Interviewer: How does an antibody grip a largely helical surface where acidic and basic side chains lie among hydrophobic ones? Burying a charge costs hydration, while leaving nonpolar surface uncovered wastes an opportunity. Here that surface belongs to an HTH cro/C1-type domain-containing protein.

The target sequence is: MASLGYGYYPTHPGEVLKDELEARGISQRKFADSIGMGYSVLNEILNGRRSMTTTSALIFEAALNVPADALMRLQLKYDMQTARKNTTLADRLKKIAQTAAVL

The starting antibody Fv is: VH: EVQLVESGGGLVQPGGSLKLSCAASGFTLSDYHINWVRQAPGKGLEWVARIFSKKIFYDTYYADSVKDRFTISRDDSKNTAYLQMNNLKTEDTAVYYCARIGTPKGSSFDYWGQGTLVTVSS VL: QTVVTQEPSLTVSPGGTVTLTCGSSTGAINDKIRLNWVQQKPGQAPRGLIGSTNKRDSGTPARFSGSLLGGKAALTLSGVQPEDEAEYYCLLQLAYSDVFGGGTKLTVL

Predicted structure:
């Protein structure tokens, strides 16, 4: 049976920021310049190829009034859900759980 | 048709509690941010609380005047948002509206309910 | 704490033009801040009018336009109709709160 975990396709916080920039009509290049971030770094965050750090989230909050707390909770949720869908990791975790190493 | 319908208002004594409901129809509530906004008789609009959509992990925020007394929540399986109001004060007397924020483009408080009256009086 | 300031009242003749303004205590309003306009006619629930400073909601007449003007947001009504008599609120969407202005009562006479 396929996994039915919460948020089957987890949202990366970059998707929220990409939506916000579009809603305000701000280009990614203009935004990157305005916050002193390299365009490629911003683009990677917005497309889910780079993790959002606490510092980045605070910069985005200052620039766009999107709560950094919410962005960081999304990053954590994204990382956990992505990791739990990794079958190689899941197999390893099963073996760890089945091991009676403490016994 | 998009609709929001508030219910649960009424007369309550100071220190009492009420739970308001905001039933949504014509759209999937989990896709939207929901706000409670109140209006005291003859006064302007005052923001009360926000609950973010499922996409933003349902984060909640409150106006200072209601913090620690009110709790916003949602039950997406019932397509309904809630406002639990505890330790009510006479200054909480108002018509309470729920409103959604349109997403992701051109976002405004696009749809409002008709409101439910809460009266806090001895 | 952010305070949003609007004219308490304005009067305009039918067919006239009027501009309502919205200012923030924390600084100039710019294109990075989500700003909305909400209309409330007497005895009615509020309705959304304009989002993102200048984007008319569905059903908003073309005579309503939003803009930024000298560090404030502006709502301009051109060719005002008697049914435009209402209270108009601006709203700033901030990170941890939403802040309404005090509202402008527009009288059409």
């Amino acid at each position: 049976m396929a996994s039915l975990g919460y948020g089957y396709y987890p949202t990366h916080p970059g998707e929220v920021l990409k939506d916000e920039l579009e809603a305000r009509g701000i280009s990614q290049r203009k935004f990157a310049d305005s916050i002193g971030m390299g365009y490629s770094v911003l683009n990677e965050i917005l497309n889910g190829r780079r993790s959002m750090t606490t510092t980045s989230a605070l910069i985005f909050e200052a620039a766009l009034n999107v709560p950094a707390d919410a962005l960081m909770r999304l990053q954590l949720k994204y990382d956990m859900q992505t990791a739990r869908k990794n079958t190689t990791l899941a197999d390893r975790l099963k073996k760890i759980a089945q091991t009676a190493a403490v016994l | 048709e998009v609709q929001l319908v508030e219910s649960g208002g009424g007369l309550v004594q100071p220190g009492g509690s009420l739970k308001l409901s905001c039933a949504a129809s014509g759209f999937t509530l989990s896709d939207y941010h929901i706000n409670w906004v109140r209006q005291a008789p003859g006064k302007g609009l005052e923001w009360v609380a926000r609950i973010f959509s499922k996409k933003i992990f349902y984060d909640t925020y409150y106006a200072d005047s209601v913090k620690d007394r009110f709790t916003i929540s949602r039950d997406d399986s019932k397509n309904t948002a809630y406002l639990q109001m505890n330790n009510l004060k006479t200054e909480d007397t108002a018509v309470y509206y729920c409103a959604r924020i349109g997403t992701p483009k051109g976002s405004s408080f696009d749809y409002w309910g008709q409101g439910t009256l809460v009266t806090v009086s001895s | 704490q952010t305070v949003v300031t609007q004219e308490p009242s304005l009067t305009v003749s039918p067919g006239g033009t009027v501009t309502l303004t919205c200012g923030s205590s924390t600084g100039a309003i710019n294109d990075k801040i989500r700003l909305n306009w909400v209309q409330q006619k007497p005895g009615q629930a509020p309705r959304g009018l304009i989002g993102s400073t200048n984007k008319r909601d569905s059903g908003t007449p073309a005579r309503f336009s939003g803009s930024l003007l000298g560090g404030k947001a502006a709502l301009t009504l051109s060719g005002v109709q008697p049914e435009d008599e209402a209270e108009y609120y601006c709203l700033l969407q901030l990170a941890y709160s939403d802040v309404f202005g005090g509202g402008t009562k527009l009288t059409v006479l």

Designer: All structures and binding effects here are computed and would need confirming by experiment. Numbering is sequential along each chain. Antibody residues carry VH or VL, and the others belong to the target.

Interviewer: What does the first trial, VH Lys105Gly in CDR-H3, do?

Designer: It is predicted to be tolerated. The lysine's salt bridge to Glu22 disappears and glycine only grazes Ala23, while VL Tyr96 gains hydrogen bonds to Asp69. Without an improvement, the parent sequence, meaning the best design so far, stays unchanged.

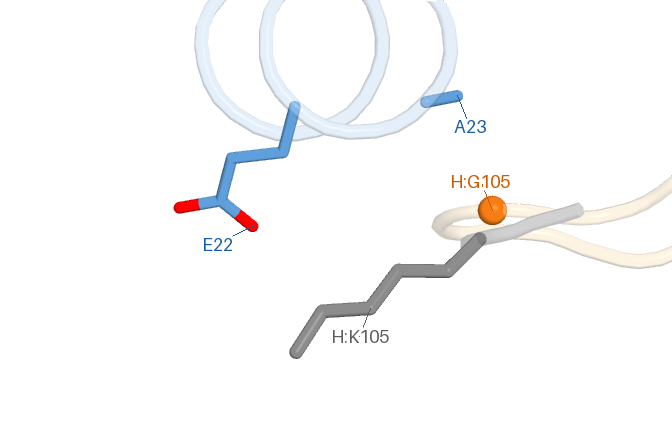
VH Lys105Gly near Glu22 and Ala23, with the old side chain gray, the new residue orange and target residues blue. Each close-up shows one of several predicted models, with close polar atoms joined by dashes; only those that persist from model to model count as bonds in the text.

Interviewer: What about VH Phe57Arg in CDR-H2 with VL Ala95Arg in CDR-L3?

Designer: The pair ranks worse. In the parent sequence, VH Phe57 rests against Lys77, and VL Ala95 fits against Glu61, Asn65 and Pro67. The variant has no reliable pose, so charge repulsion and crowding are only possible explanations.

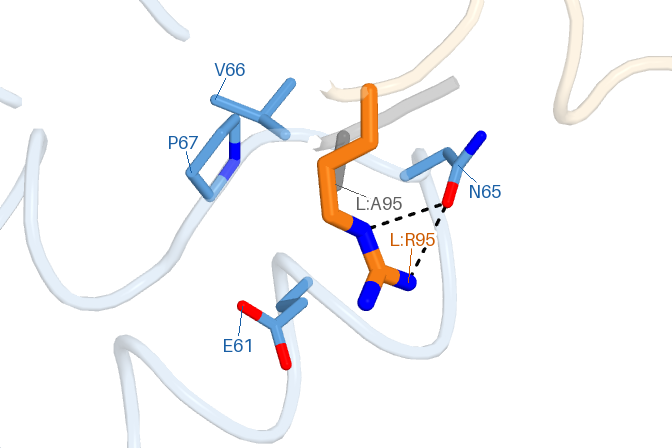
VL Ala95Arg with target Glu61, Asn65 and Pro67.

Interviewer: And VL Ala95His alone?

Designer: Computed binding goes down sharply. Alanine sits close enough for its backbone to hydrogen-bond with that of Asn65. A ring may not fit there, although the new geometry is uncertain.

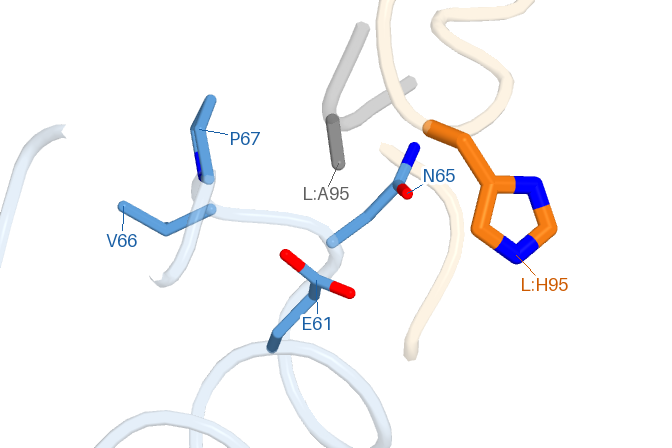
VL Ala95His beside target Glu61, Asn65 and Pro67.

Interviewer: How do VH Ile56Leu and VH Asp59Arg in CDR-H2 fare with VL Arg34Tyr in CDR-L1?

Designer: They are computed to be unfavorable. VH Ile56 normally touches Val16 and Leu74, while VH Asp59 pairs with Arg73 and VL Arg34 with Glu20. Removing those salt bridges plausibly hurts, but no dependable structure shows what replaces them.

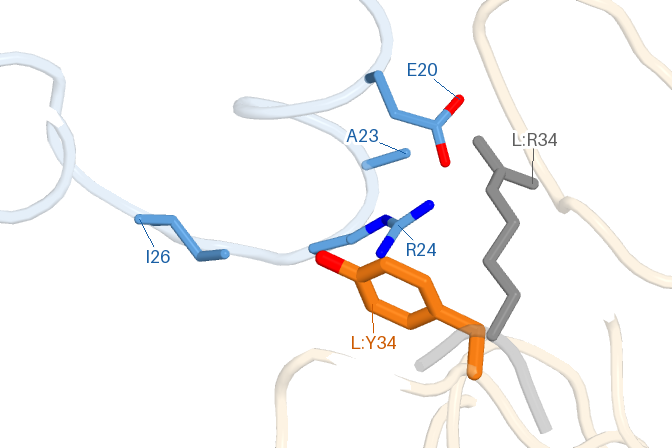
VL Arg34Tyr overlaid on the parent pose, near target Glu20 and Arg24.

Interviewer: Suppose the swaps are VH Lys55Asn, VH Asp59Trp and VL Tyr96Leu.

Designer: That set is expected to reduce affinity. It removes the charges that link VH Lys55 to Glu15 and Asp19 and VH Asp59 to Arg73, along with the VL Tyr96 hydrogen bond to Glu61. The new contacts are unresolved, and no single swap can be blamed.

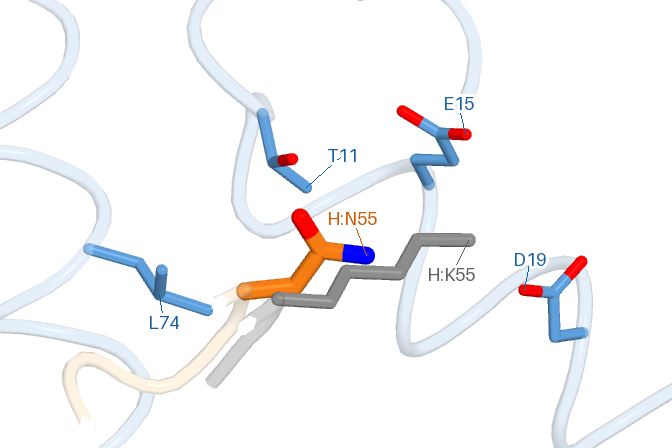
VH Lys55Asn overlaid on the parent pose, near target Thr11, Glu15 and Asp19.

Interviewer: What happens with VH Pro104Met and VL Ala95Glu?

Designer: They are predicted to be very damaging. The proline, in CDR-H3, lies against Asp19, and the alanine adjoins Glu61. Glutamate could bring both bulk and like charge into that close fit, though the variant cannot be placed with confidence.

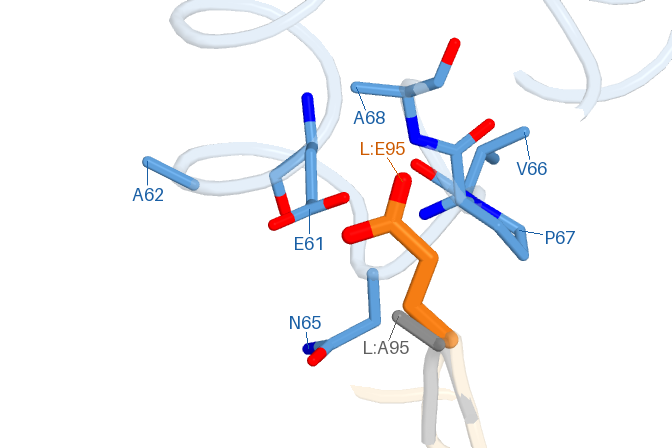
VL Ala95Glu overlaid on the parent pose, near target Glu61, Asn65 and Pro67.

Interviewer: And VH Phe57Leu with VL Tyr96Phe?

Designer: This trial ranks far worse. One swap takes away the ring against Lys77, and the other removes the hydroxyl available to bond with Glu61. Either loss could matter, and there is no trustworthy pose to consult.

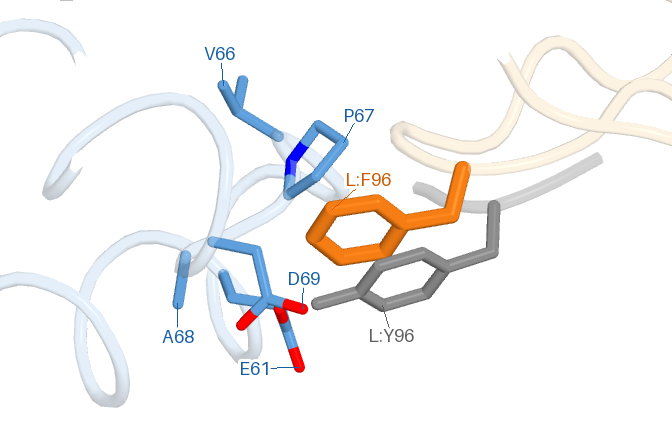
VL Tyr96Phe overlaid on the parent pose, near target Glu61 and Pro67.

Interviewer: What does VH Lys105Thr do?

Designer: Computed binding is about unchanged, so lysine stays. Threonine gives up the Glu22 salt bridge and finds no lasting partner. Together with the glycine result, this suggests the bridge adds little, perhaps because water competes for both charges.

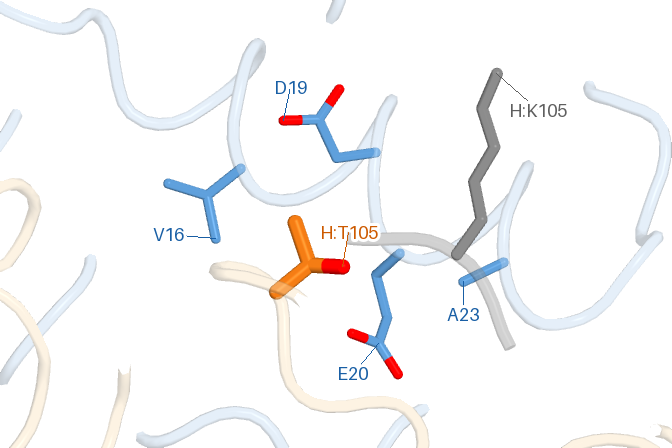
VH Lys105Thr near target Asp19 and Ala23, with the old binder overlaid on the new pose.

Interviewer: And next door, VH Pro104Tyr?

Designer: It is predicted to be tolerated, and the parent sequence keeps proline. Tyrosine lies against Asp19 just as proline does, so the larger ring apparently fits without adding much.

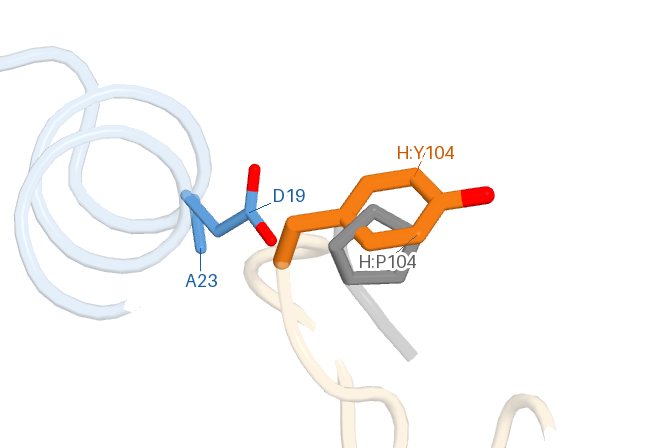
VH Pro104Tyr with target Asp19 and Ala23.

Interviewer: How about VL Lys32Leu in CDR-L1?

Designer: Computed binding goes up strongly, and this becomes the parent sequence. Lysine offers only a backbone hydrogen bond to Arg24. Leucine keeps it and also nestles against Ile26 and Phe31, a hydrophobic patch that probably suits an uncharged side chain better. Elsewhere, VL Arg34 gains packing with Arg24, while VH Lys55 loses its Glu15 bridge and VH Ile56 leaves Leu74.

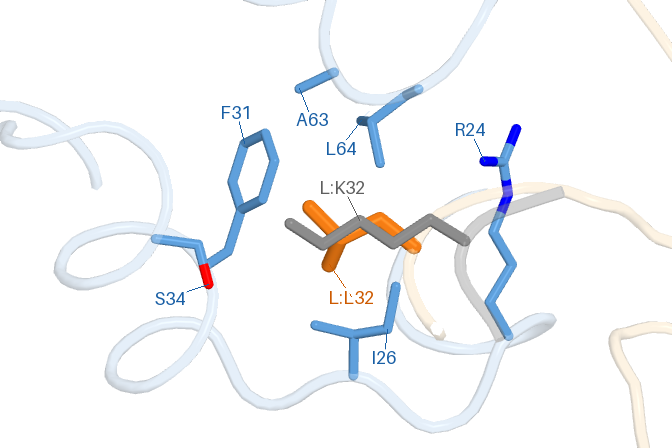
VL Lys32Leu with target Arg24, Ile26 and Phe31.

Interviewer: From there, what do VH Phe57Met and VL Leu32Val do?

Designer: They are computed to be highly unfavorable. Methionine preserves the contacts that phenylalanine now makes with Arg73, Leu74 and Lys77, but valine has no stable hold on the target. Its shorter reach is the likelier cause, and new contacts from VH Tyr61 and VL Tyr96 do not compensate.

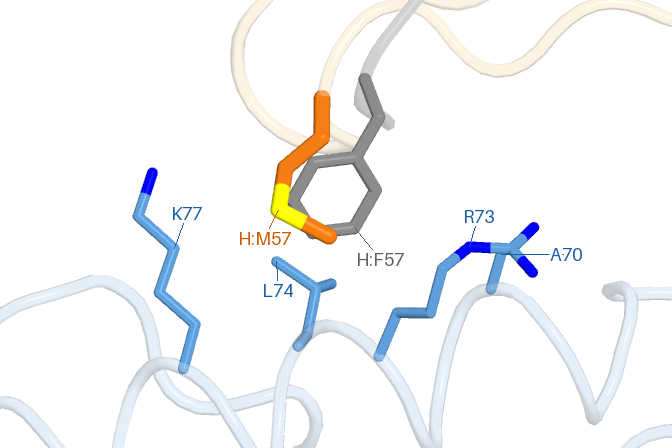
VH Phe57Met with target Arg73, Leu74 and Lys77.

Interviewer: What about VL Ala95Val by itself?

Designer: It ranks much worse. Valine still meets Glu61 and Asn65 but loses Pro67 and the backbone bond to Asn65, and VL Leu32 slips off Ile26. Even a small branched side chain seems to disturb how VL sits.

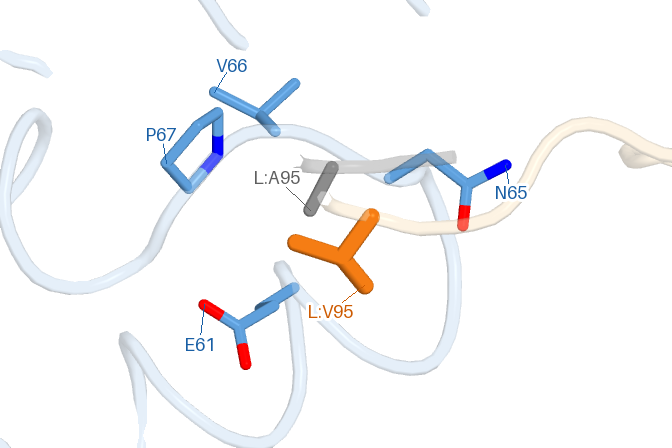
VL Ala95Val among target Glu61, Asn65 and Pro67.

Interviewer: And VH Phe52Met with VH Asp59Gln, both in CDR-H2?

Designer: They are expected to reduce affinity. Methionine fails to maintain the ring's contact with Pro67. Glutamine touches and hydrogen-bonds to Arg73 but cannot reproduce aspartate's charge pairing. Either change could account for the drop.

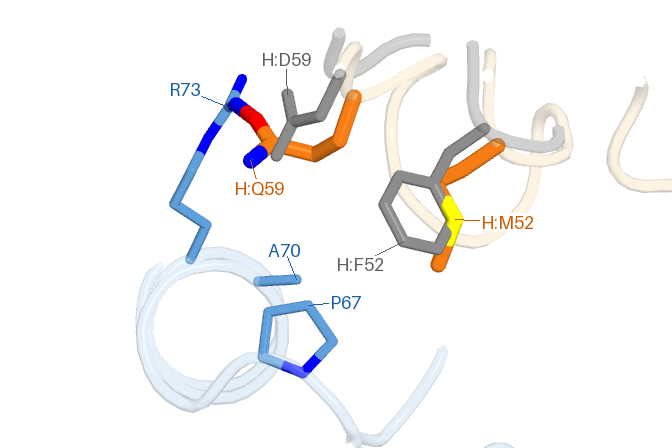
VH Asp59Gln and VH Phe52Met with target Pro67, Ala70 and Arg73.

Interviewer: What comes of combining VH Lys55Arg, VH Ile56Leu and VL Ala95Gly?

Designer: Computed binding goes down steeply. Arginine retains Thr11, Val16 and the Asp19 bridge, and leucine retains Val16. Glycine, however, loses alanine's packing and backbone bond and merely brushes Asn65, while VL Leu32 loses Ile26. Despite added contacts elsewhere, the missing methyl group looks costly.

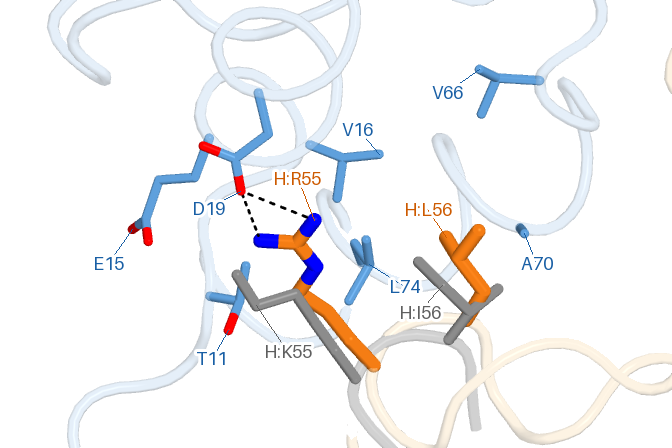
VH Lys55Arg and VH Ile56Leu with target Thr11, Val16 and Asp19.

Interviewer: How do VL Leu32Asn and VL Leu94Ile fare?

Designer: They are predicted to be severely damaging. VL Leu94, in CDR-L3, only skims Asn65, whereas VL Leu32 covers Ile26 and Phe31. A polar amide probably suits that patch poorly, but the variant's placement is too uncertain to confirm it.

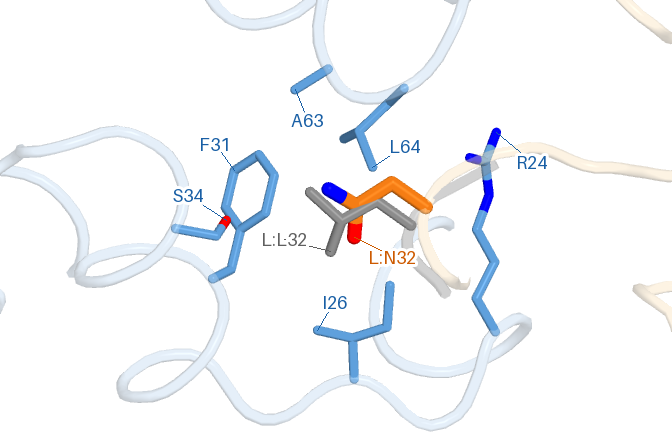
VL Leu32Asn near target Arg24, Ile26 and Phe31.

Interviewer: And VH Phe57Asp with VH Pro104Tyr?

Designer: The pair is predicted to be advantageous, and both swaps enter the parent sequence. Aspartate trades packing along Arg73, Leu74 and Lys77 for a salt bridge to Lys77. Tyrosine only grazes Ala23, giving up proline's Asp19 contact and backbone bond to Ala23. Since tyrosine alone is neutral in an earlier background, the new charge pair is the likelier contributor.

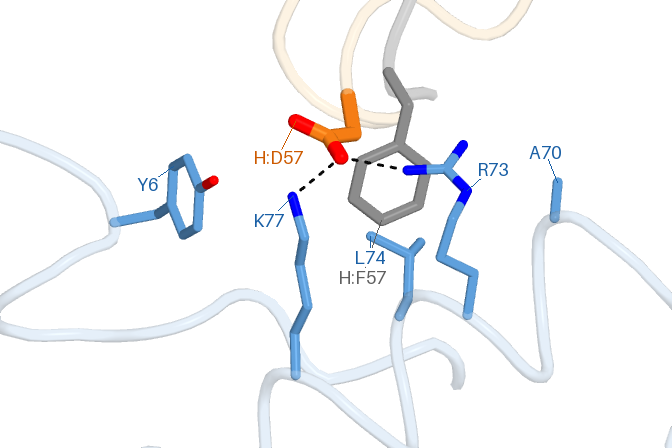
VH Phe57Asp with target Arg73, Leu74 and Lys77.

Interviewer: What about VH Ile56Asp with VL Leu32Ile?

Designer: That trial ranks far worse. The original side chains touch Val16 and Ile26, respectively. Aspartate would put charge against nonpolar surface, and isoleucine branches closer to the backbone than leucine. Both are possible causes, since no convincing pose emerges.

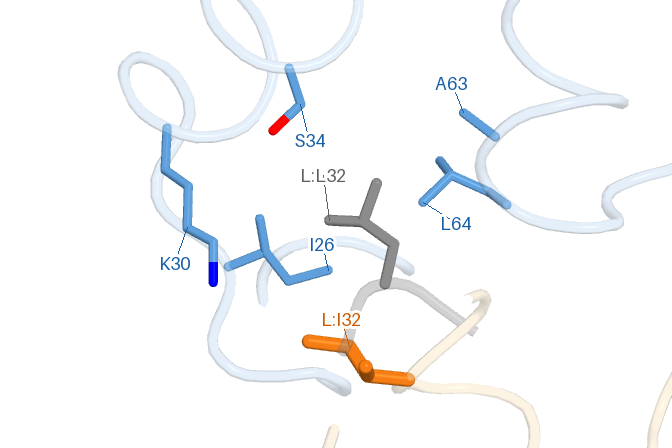
VL Leu32Ile overlaid on the parent pose, near target Ile26 and Leu64.

Interviewer: And VH Lys55Arg, VH Ile56Leu and VH Asp57Phe together?

Designer: They are expected to enhance affinity, and all are carried forward. Arginine keeps Thr11 and the Asp19 bridge while adding Val16, leucine stays on Val16, and phenylalanine exchanges the Lys77 bridge for packing against Ala70, Arg73 and Leu74. Broader packing may outweigh the losses elsewhere: framework VH Tyr61 leaves Pro67, and VL Ala95 loses Glu61 and its backbone-to-backbone bond with Asn65. No swap earns the credit alone, but the result strengthens the suspicion that glycine spoils the earlier combination with VH Arg55 and VH Leu56.

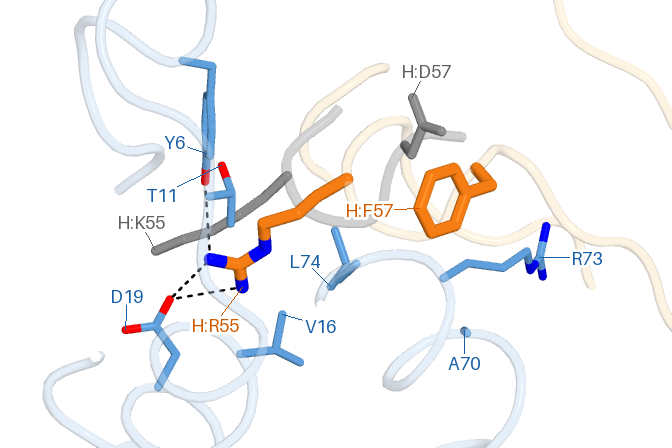
VH Lys55Arg and VH Asp57Phe with target Val16, Asp19, Arg73 and Leu74.

Interviewer: Which design ranks best overall?

Designer: That one, and it ranks far better than the start. It carries VH Lys55Arg, VH Ile56Leu, VH Pro104Tyr and VL Lys32Leu.

Its sequence is: VH: EVQLVESGGGLVQPGGSLKLSCAASGFTLSDYHINWVRQAPGKGLEWVARIFSKRLFYDTYYADSVKDRFTISRDDSKNTAYLQMNNLKTEDTAVYYCARIGTYKGSSFDYWGQGTLVTVSS VL: QTVVTQEPSLTVSPGGTVTLTCGSSTGAINDLIRLNWVQQKPGQAPRGLIGSTNKRDSGTPARFSGSLLGGKAALTLSGVQPEDEAEYYCLLQLAYSDVFGGGTKLTVL

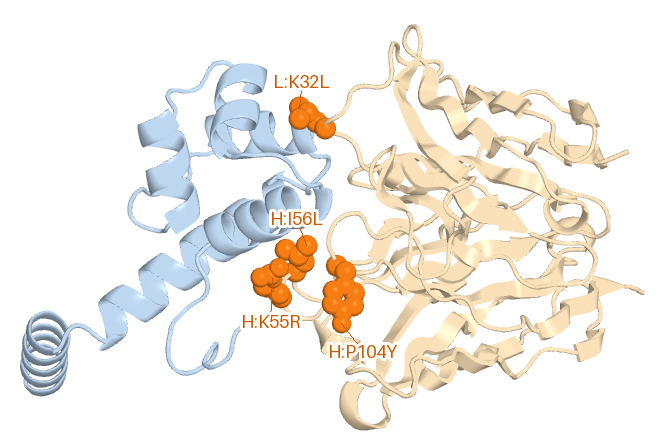
The final complex, with the target pale blue, the binder pale orange and side chains that differ from the start as orange spheres.

Interviewer: So what does this target want from a binder?

Designer: The predictions most clearly favor leucine at VL 32, covering Ile26 and Phe31, and alanine at VL 95, close against Asn65 and Pro67. Every variant replacing either ranks worse, often alongside other swaps. Avoid shorter, polar or beta-branched side chains at the first, and both added bulk and glycine at the second.

With less certainty, they favor a positive side chain at VH 55 for Asp19, an aliphatic one at VH 56 for Val16, and aspartate at VH 59 for Arg73. They also support keeping VL Arg34 opposite Glu20, VL Tyr96 bonded to Glu61, and VH Phe52 against Pro67. VH 57 can offer phenylalanine for packing or aspartate for Lys77, while VH 104 and VH 105 tolerate the single swaps tried. Overall, the predictions favor covering the hydrophobic patches with closely fitting side chains while preserving the charge pairs beside them.